A protein surface that mixes charged side chains with exposed hydrophobic ones poses a chemical problem: a binder has to cover the greasy parts without leaving charges buried and unpartnered. The surface here belongs to adenosylcobinamide kinase/adenosylcobinamide-phosphate guanylyltransferase from Bacillaceae, and the design is a 66-residue minibinder with three helices. All structures and binding outcomes are computed predictions rather than measurements.

Target sequence: MQLVIGGAFSGKRKWVRETYGNCSWISAYNGDRIEDWETKWEKNTTLVLEGWEQWISSELEKGDTINEIRNEINVFFLRLLEEERNRNSQITLIMLEIGKGIVPLQKDERSLRDLSGWIAQDAASLSTEVYYMWNGLSKRMK

Starting binder: SLGSLTKRQLKKQKEYNKIAKEMLKENGLEDKFEDFLEMIFLMQLSPSEEENRKALKERIEIIKNQ

The two are predicted to dock like this:
């Protein structure tokens, strides 16, 4: 499993398309649900999941705790790894880097920043490759 | 369930997708749609459409000058 992480306008999607060939996309930006991943994963394609900050924000808005959301997403990452082996195909996670605010944040904004950071760390730990995107350039971190 | 957007988020996404697509088209940045939505998310936009449009226009100008 690969993680591609960077800020807005860092070139994450272009790099993924150029690097992994034919992709099946699950995008929160199109209102896609994570749970549709098996039906949307076409044969002999790399599965790409993007917009994790949108899905995480949704889980916080539903009233789940930080620990519950983090655990649920980690369980889902383990399911992705199992299916990656079963299909002999690749999975790529695209994640938005959410930076530290210098200005005080409301509670829910701070929770989102912290949880998104911890989930990105978990994804990086479970991934065999990690790429940091900056200004259209890629750096292999793992 | 995991990975479903709320009704509030879907409504907000629908509103700002239209604005984002129009602004991006006007500036020749149609291929930057998802990046623009990431930027909207990071800005934590207010309920005021006028303030949001102004903030988005300023960010587009920064992108154009890179």
């Amino acid at each position: 499993m690969q993680l591609v992480i960077g800020g807005a306008f860092s070139g994450k999607r272009k790099w993924v398309r150029e690097t992994y060939g034919n992709c099946s996309w699950i995008s929160a930006y199109n209102g896609d649900r994570i749970e549709d991943w098996e039906t949307k994963w076409e044969k002999n394609t790399t599965l790409v999941l993007e917009g994790w900050e949108q899905w995480i924000s949704s889980e916080l808005e539903k009233g789940d705790t930080i620990n519950e959301i983090r655990n649920e997403i980690n369980v889902f990452f383990l399911r992705l790894l199992e299916e990656e082996r079963n299909r002999n195909s690749q999975i790529t996670l695209i994640m938005l880097e959410i930076g530290k605010g210098i200005v005080p944040l409301q509670k829910d904004e701070r929770s989102l920043r912290d949880l998104s950071g911890w989930i990105a760390q978990d994804a990086a730990s479970l991934s065999t490759e990690v790429y940091y995107m900056w200004n259209g350039l890629s750096k292999r971190m793992k | 369930s995991l990975g479903s957007l709320t009704k509030r988020q879907l409504k907000k996404q629908k509103e700002y997708n239209k604005i984002a697509k129009e602004m991006l088209k006007e500036n020749g940045l149609e291929d930057k749609f998802e990046d623009f939505l990431e930027m909207i998310f990071l800005m934590q936009l207010s309920p005021s459409e006028e303030e949001n449009r102004k903030a988005l226009k300023e960010r587009i100008e920064i992108i154009k000058n890179q």

Each round makes swaps in the working design, the best binder so far. Target residues are labelled as such; all others are the binder's.

## Round 1

Q: Is it bad news for binding to swap glutamine 13 to tryptophan, aspartate 35 to methionine, leucine 37 to isoleucine and glutamate 38 to leucine?

A: Yes, predicted binding suffers badly, and the swaps are dropped. The variant has no reliable placement. Originally, Glu38 forms salt bridges with target Lys12 and Arg13, Asp35 pairs with the same arginine, and Gln13 and Leu37 lie against target Tyr29. Removing both acids from a basic patch plausibly hurts, though no swap is isolated.

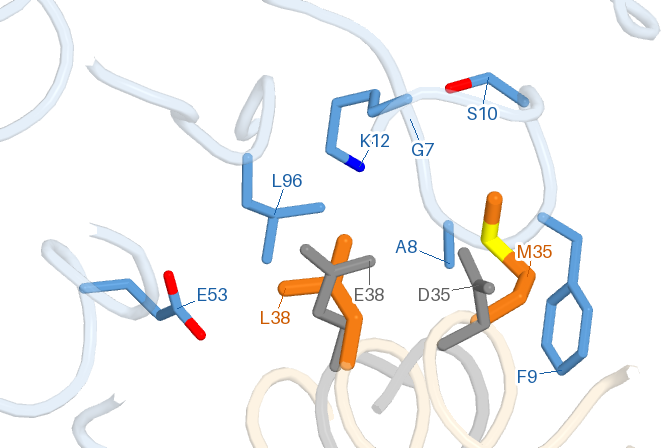
Glutamate 38 to leucine and aspartate 35 to methionine, overlaid on the earlier pose, with old side chains gray, new ones orange and target residues, including Phe9 and Lys12, blue. Dashes in these pictures mark polar contacts in a single prediction; some don't hold up in repeat predictions, and the text doesn't count them.

## Round 2

Q: Is the variant with leucine 2 to phenylalanine and serine 4 to lysine a stronger binder than the working design?

A: Yes, it is predicted to be stronger, and both swaps carry forward. Phe2 keeps leucine's contacts with target Glu59, Glu72, Ile73 and Phe76 and also reaches target Ile34 and Trp52. Lys4 rests on target Arg33, as serine does. The ring probably fills this largely hydrophobic pocket better, although lysine may contribute.

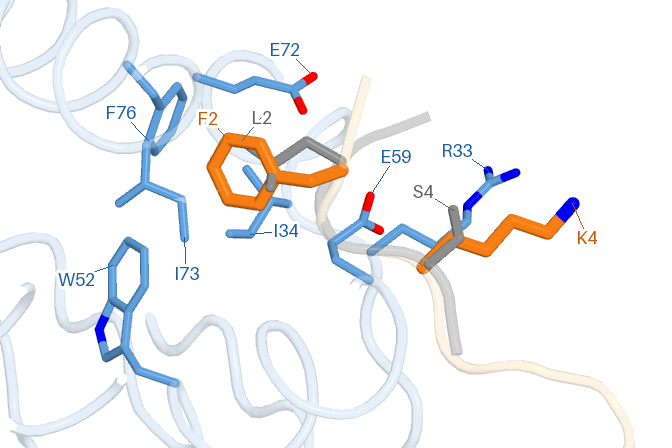
Leucine 2 to phenylalanine and serine 4 to lysine, with target Arg33, Trp52 and Phe76.

## Round 3

Q: Does swapping phenylalanine 36 to isoleucine, glutamate 38 to leucine and glutamine 66 to valine disrupt association?

A: Yes, modelled association is severely disrupted, so the working design stays. No dependable complex emerges. Before the swaps, Phe36 lies against target Phe9, and Gln66 has no lasting contact. Leucine at 38 again offers the nearby target bases no polar partner, a likely cost.

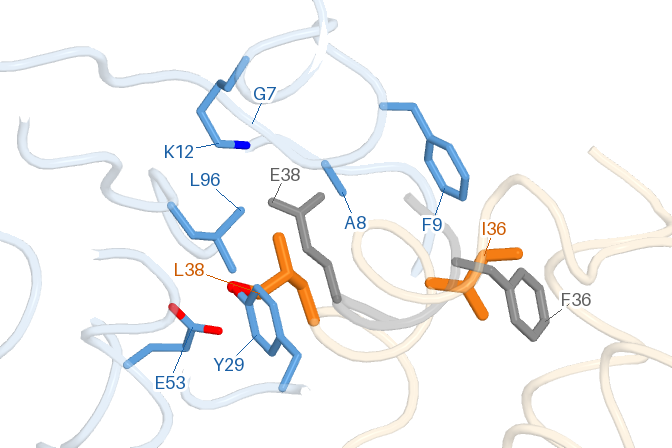
Glutamate 38 to leucine and phenylalanine 36 to isoleucine, near target Phe9 and Lys12.

## Round 4

Q: Should I expect a boost from lysine 4 to leucine, glutamate 38 to serine and glutamine 66 to methionine?

A: No, expect a steep decline; nothing is kept. The binder's position becomes uncertain. Serine is polar but probably too short to replace Glu38, which both reaches target Lys12 and leans on target Tyr29 and Leu96. The other swaps may share the blame.

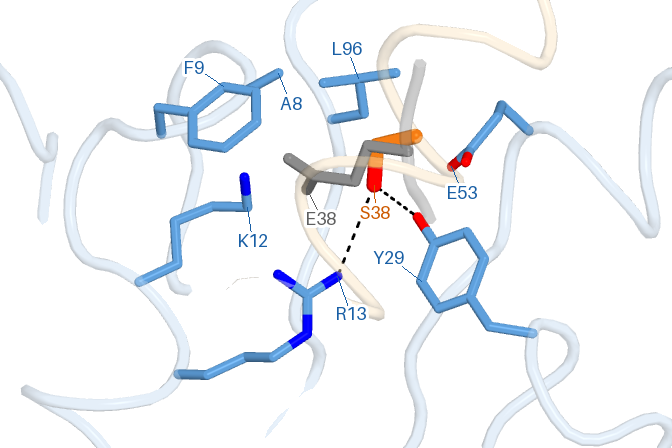
Glutamate 38 to serine, with target Lys12, Arg13 and Tyr29.

## Round 5

Q: Following phenylalanine 2 to tyrosine, leucine 5 to phenylalanine, methionine 39 to arginine and isoleucine 63 to tyrosine, how does binding compare?

A: It is predicted to be far worse, and the variant is discarded. Without a trustworthy pose, only the old contacts offer clues. Tyr2 would bring a hydroxyl into a greasy pocket, Phe5 adds bulk by target Gln54, and Arg39 and Tyr63 replace nonpolar neighbours of target Phe9.

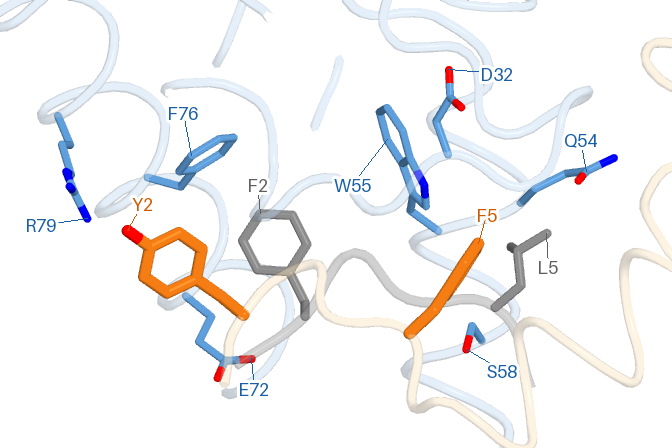
Phenylalanine 2 to tyrosine and leucine 5 to phenylalanine, with target Gln54, Trp55 and Phe76.

## Round 6

Q: Are leucine 5 to tyrosine, arginine 8 to tyrosine and aspartate 35 to valine bad news for binding?

A: Yes, computed binding falls sharply, and the working design stands. The variant cannot be placed reliably. It gives up the salt bridges from Arg8 to target Glu61 and from Asp35 to target Arg13, and puts a large ring at position 5. Their separate costs are unknown.

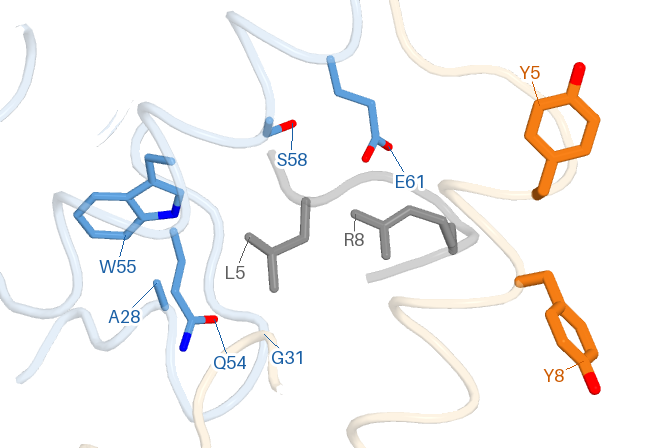
Leucine 5 to tyrosine and arginine 8 to tyrosine, overlaid on the earlier pose near target Gln54 and Glu61.

## Round 7

Q: Do leucine 5 to histidine, phenylalanine 36 to leucine and glutamine 44 to lysine make a stronger binder?

A: No, the prediction is about equivalent, and none is adopted. The binder shifts: His5 only grazes target Trp55, Ser58 and Lys62, Leu36 lets go of target Phe9, and Lys44 meets target Glu109. Gains and losses may cancel.

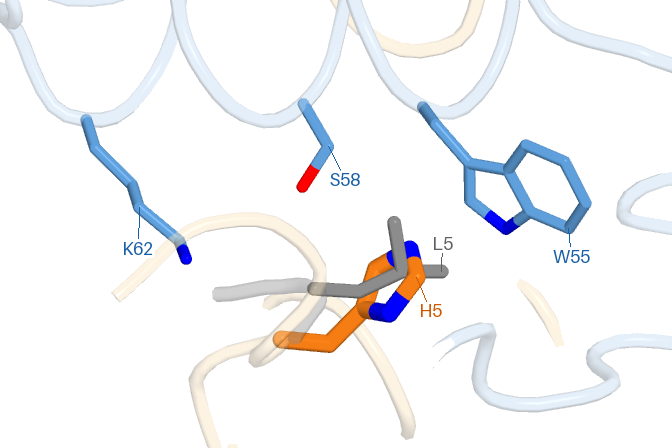
Leucine 5 to histidine near target Trp55, Ser58 and Lys62, with the old binder overlaid on the new pose.

## Round 8

Q: Do arginine 8 to tyrosine, methionine 39 to valine and isoleucine 62 to methionine disrupt association?

A: No, predicted association is essentially unaffected, and the working design remains. Val39 still touches target Phe9, and position 62 stays out of the interface. Tyr8 loses the salt bridge to target Glu61, which suggests that this pairing is dispensable.

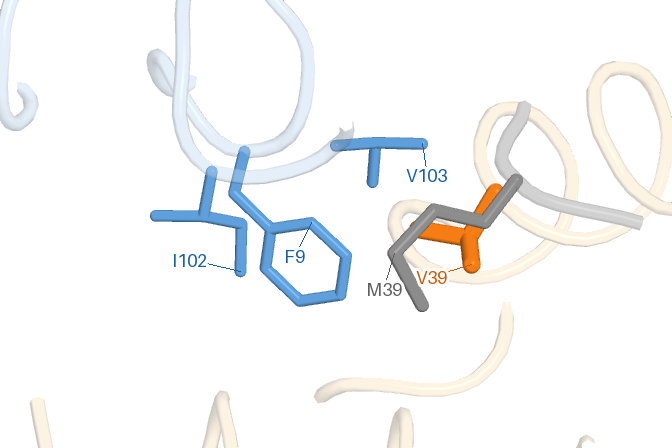
Methionine 39 to valine, with target Phe9, Ile102 and Val103.

## Round 9

Q: Should I expect phenylalanine 2 to leucine, lysine 4 to glutamate and serine 48 to threonine to boost binding?

A: No, expect little change; the swaps are left behind. Leu2 loses the hydrophobic pocket contacts, Glu4 stays on target Arg33, and Thr48 makes no lasting contact. Leu42 newly meets target Val103, which might compensate, but the contacts do not clearly explain the tie.

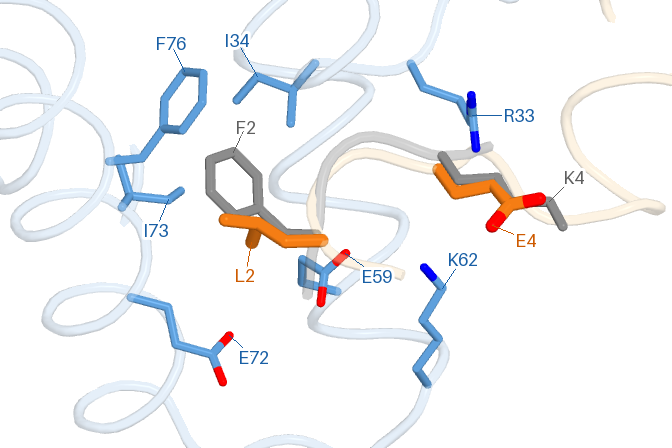
Phenylalanine 2 to leucine and lysine 4 to glutamate, with target Arg33, Glu59 and Phe76.

## Round 10

Q: Following lysine 4 to glutamate, arginine 8 to lysine and asparagine 17 to lysine, how does the binder compare?

A: It is predicted to bind far better and becomes the working design. In the first helix, Asn17 only brushes target Tyr29, whereas the longer Lys17 donates a hydrogen bond to its backbone. Arg59 also replaces Ile63 against target Phe9. These gains may matter, since Lys8 loses the salt bridge and Glu4 approaches the like-charged target Glu35, but they hardly explain so large a change.

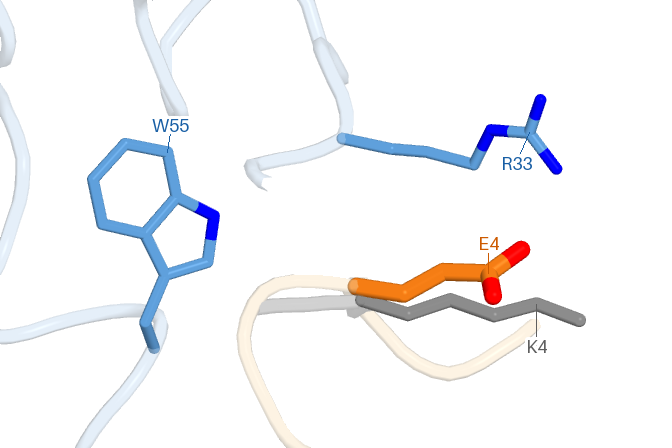
Lysine 4 to glutamate, with target Arg33 and Trp55.

## Round 11

Q: Are glutamate 38 to tyrosine and serine 46 to asparagine bad news for binding?

A: No, the predicted news is neutral, and neither is kept. Tyr38 forfeits the salt bridge but lies along target Lys12 and Arg13 and hydrogen-bonds to target Glu50. Asn46 meets target Val103. A long side chain with a polar tip apparently can stand in for the acid.

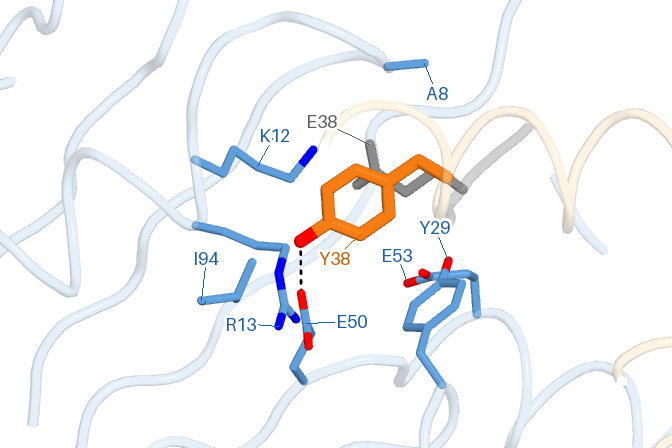
Glutamate 38 to tyrosine, with target Lys12, Arg13 and Glu50.

## Round 12

Q: Is the binder stronger with glutamate 4 to lysine, lysine 8 to arginine, alanine 20 to valine and leucine 45 to valine?

A: Yes, it is modelled as stronger, and all these swaps carry forward. Lys4 removes the likely repulsion from target Glu35, and Arg8 regains target Glu61. In the second helix, Val45 keeps leucine's contact with target Glu109, adds target Leu105 and makes a backbone-to-backbone hydrogen bond with target Gln106. Val20 has no steady partner. The credit cannot be divided.

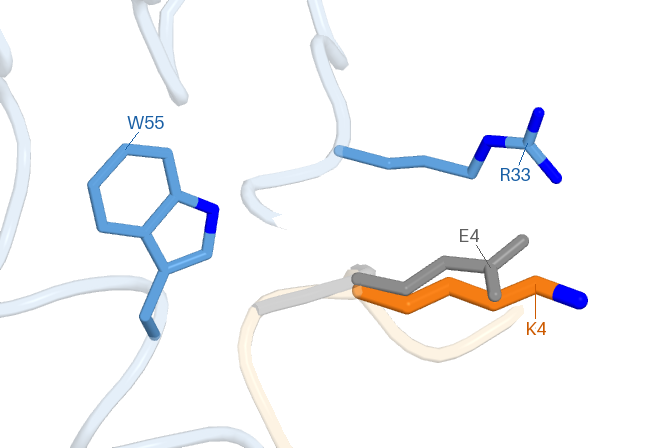
Glutamate 4 to lysine, with target Arg33 and Trp55.

## Round 13

Q: Do glutamate 38 to serine, methionine 43 to isoleucine, valine 45 to threonine and asparagine 52 to tryptophan disrupt association?

A: Yes, computed association weakens greatly, and they are dropped. Ser38 touches only target Ala8, losing target Lys12, Tyr29 and Leu96. Thr45 gives up target Leu105 and Gln106, while positions 43 and 52 lose their faint touch on target Val103. Thinner contact along the second helix is the likely cause.

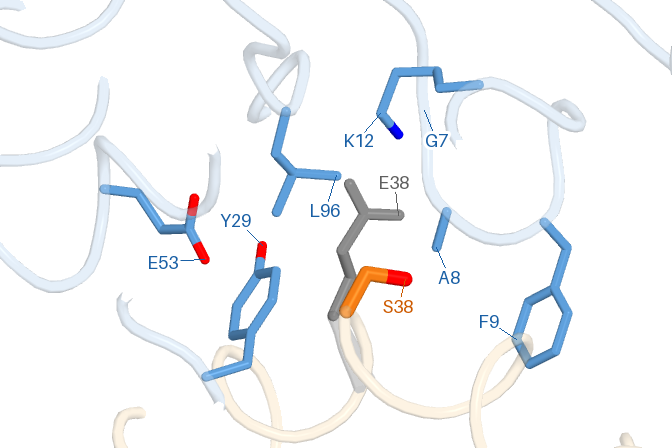
Glutamate 38 to serine, with target Ala8, Lys12 and Leu96.

## Round 14

Q: Should I expect a boost from leucine 5 to tryptophan and arginine 8 to tyrosine?

A: No, expect a large decline; the working design holds. Trp5 spreads from target Gln54 onto neighbours including Arg33 and Trp55, but the binder shifts and Phe2 leaves target Phe76. Tyr8 loses target Glu61, a loss tolerated in round 8, so suspicion falls on the tryptophan's bulk. More local contact need not improve the whole fit.

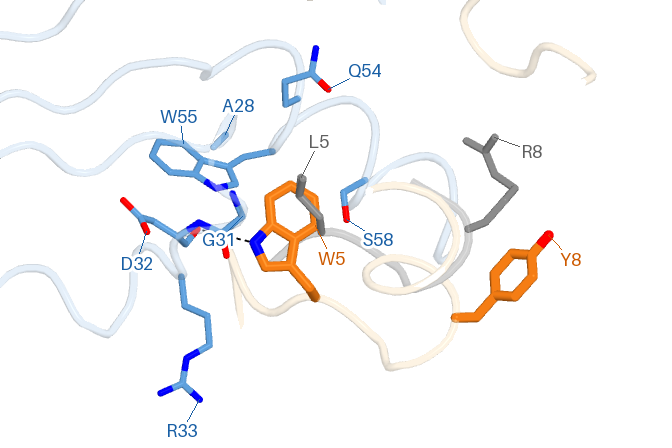
Leucine 5 to tryptophan and arginine 8 to tyrosine, with target Arg33, Gln54 and Trp55.

## Round 15

Q: Following serine 1 to histidine and lysine 4 to tryptophan, how does binding compare?

A: It is predicted to be comparable, and neither swap stays. Trp4 rests on target Arg33 as lysine does, and backbone hydrogen bonds at both positions move to target Lys62. Bonding through the backbone may explain why such different side chains fit.

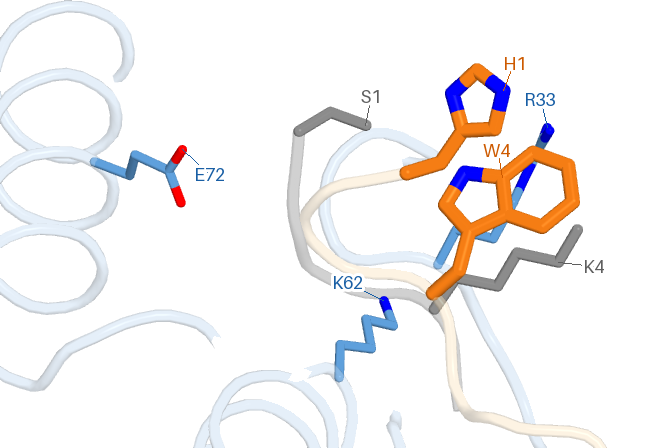
Lysine 4 to tryptophan and serine 1 to histidine, with target Arg33, Lys62 and Glu72.

## Round 16

Q: Is it bad news to swap lysine 4 to glutamate, leucine 5 to arginine, aspartate 35 to histidine and phenylalanine 36 to serine?

A: Yes, predicted binding suffers heavily, and the variant is set aside. No convincing pose appears. Glu4 is tolerated in earlier rounds, so likelier causes are the long, charged Arg5 or the replacement of Asp35 and Phe36, which both cover target Phe9.

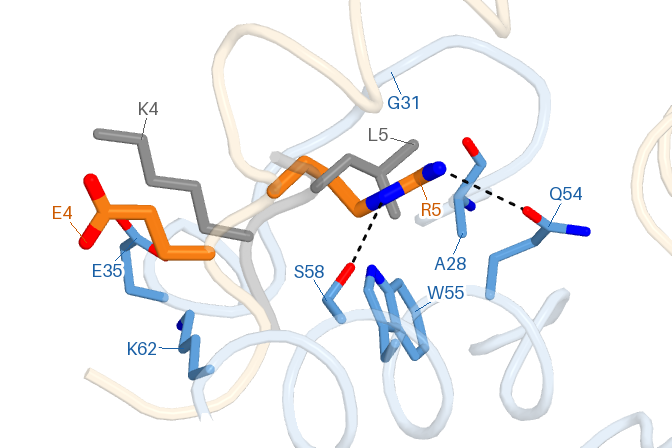
Leucine 5 to arginine and lysine 4 to glutamate, with target Glu35, Gln54 and Trp55.

## Round 17

Q: Do serine 1 to glutamate and valine 45 to isoleucine give a stronger binder?

A: No, the modelled binding is about equivalent, so nothing changes. Glu1 gains a salt bridge with target Arg33. Ile45 retains valine's packing but loses the backbone bond to target Gln106, and Phe2 slips from target Trp52 and Phe76, perhaps offsetting the gain.

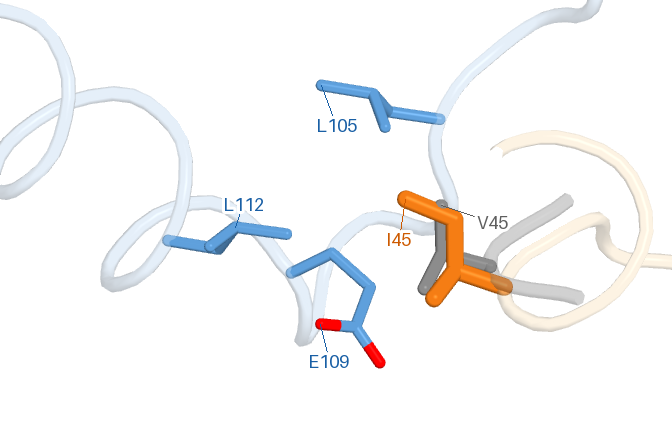
Valine 45 to isoleucine, with target Leu105, Glu109 and Leu112.

## Round 18

Q: Do leucine 37 to tyrosine and proline 47 to asparagine disrupt association?

A: No, predicted association is much the same, and the working design continues. Tyr37 keeps target Tyr29, reaches target Arg13 and hydrogen-bonds to target Asn30. In the loop after the second helix, Asn47 loses proline's contact with target Pro104. The trade appears even.

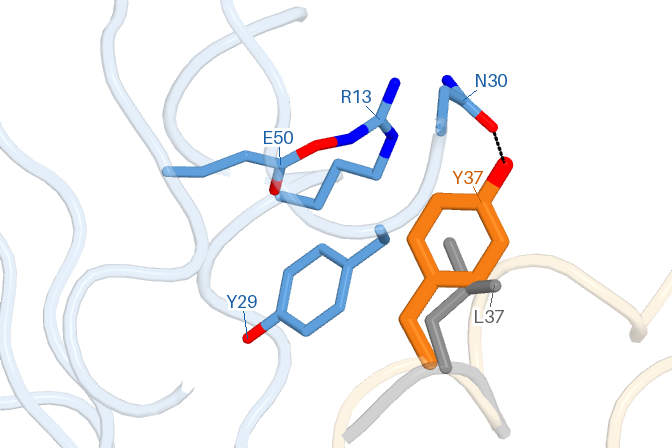
Leucine 37 to tyrosine, with target Arg13, Tyr29 and Asn30.

## Round 19

Q: Should I expect glutamine 9 to arginine and phenylalanine 41 to arginine to boost binding?

A: No, expect a sharp decline; both are rejected. Arg9 and Arg41 form salt bridges with target Glu61 and Glu109, respectively, and the binder shifts. Gone are Gln9's hydrogen bonds to target Gln54 and Ser58, and Phe41's seat among target Glu53, Gln54, Ser57 and Leu112. Charge pairs, which compete with water, seem poor compensation for that close fit.

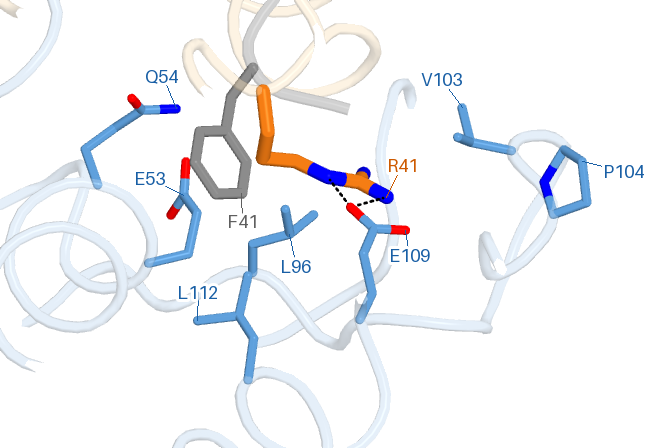
Phenylalanine 41 to arginine, with target Glu53, Glu109 and Leu112.

## What this target wants

The best design comes from round 12 and is predicted, with a confidently modelled interface, to bind far better than the start. It carries leucine 2 to phenylalanine, serine 4 to lysine, asparagine 17 to lysine, alanine 20 to valine and leucine 45 to valine.

Final binder: SFGKLTKRQLKKQKEYKKIVKEMLKENGLEDKFEDFLEMIFLMQVSPSEEENRKALKERIEIIKNQ

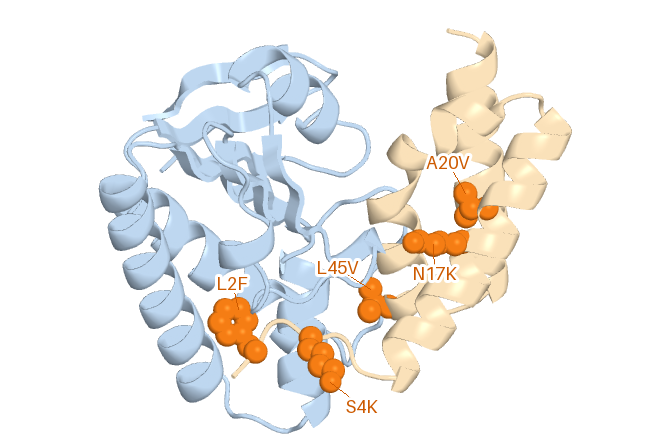
The final complex, with the target pale blue, the binder pale orange and side chains that differ from the start as orange spheres.

Because the swaps come in groups, each positional preference is an inference. In the opening loop, the predictions favor a hydrophobic residue at 2 for the pocket around target Trp52 and Phe76; phenylalanine fills it more fully, though leucine ties in one combination. Positions 1 and 4 are permissive, while 5 suits a moderate size. Along the first helix, they favor hydrogen-bond donors: Gln9 by target Ser58, and Gln13 and Lys17 at the backbone of target Tyr29.

On the second helix, the predictions favor a long, polar-tipped glutamate or tyrosine at 38 beside target Lys12, phenylalanine at 41, and valine or isoleucine at 45 against target Leu105. Asp35 and nonpolar residues at 36 and 39 suit the region around target Phe9. The predictions argue against leucine or serine at 38, large aromatics or arginine at 5, and trading the close fit of Gln9 and Phe41 for extra salt bridges.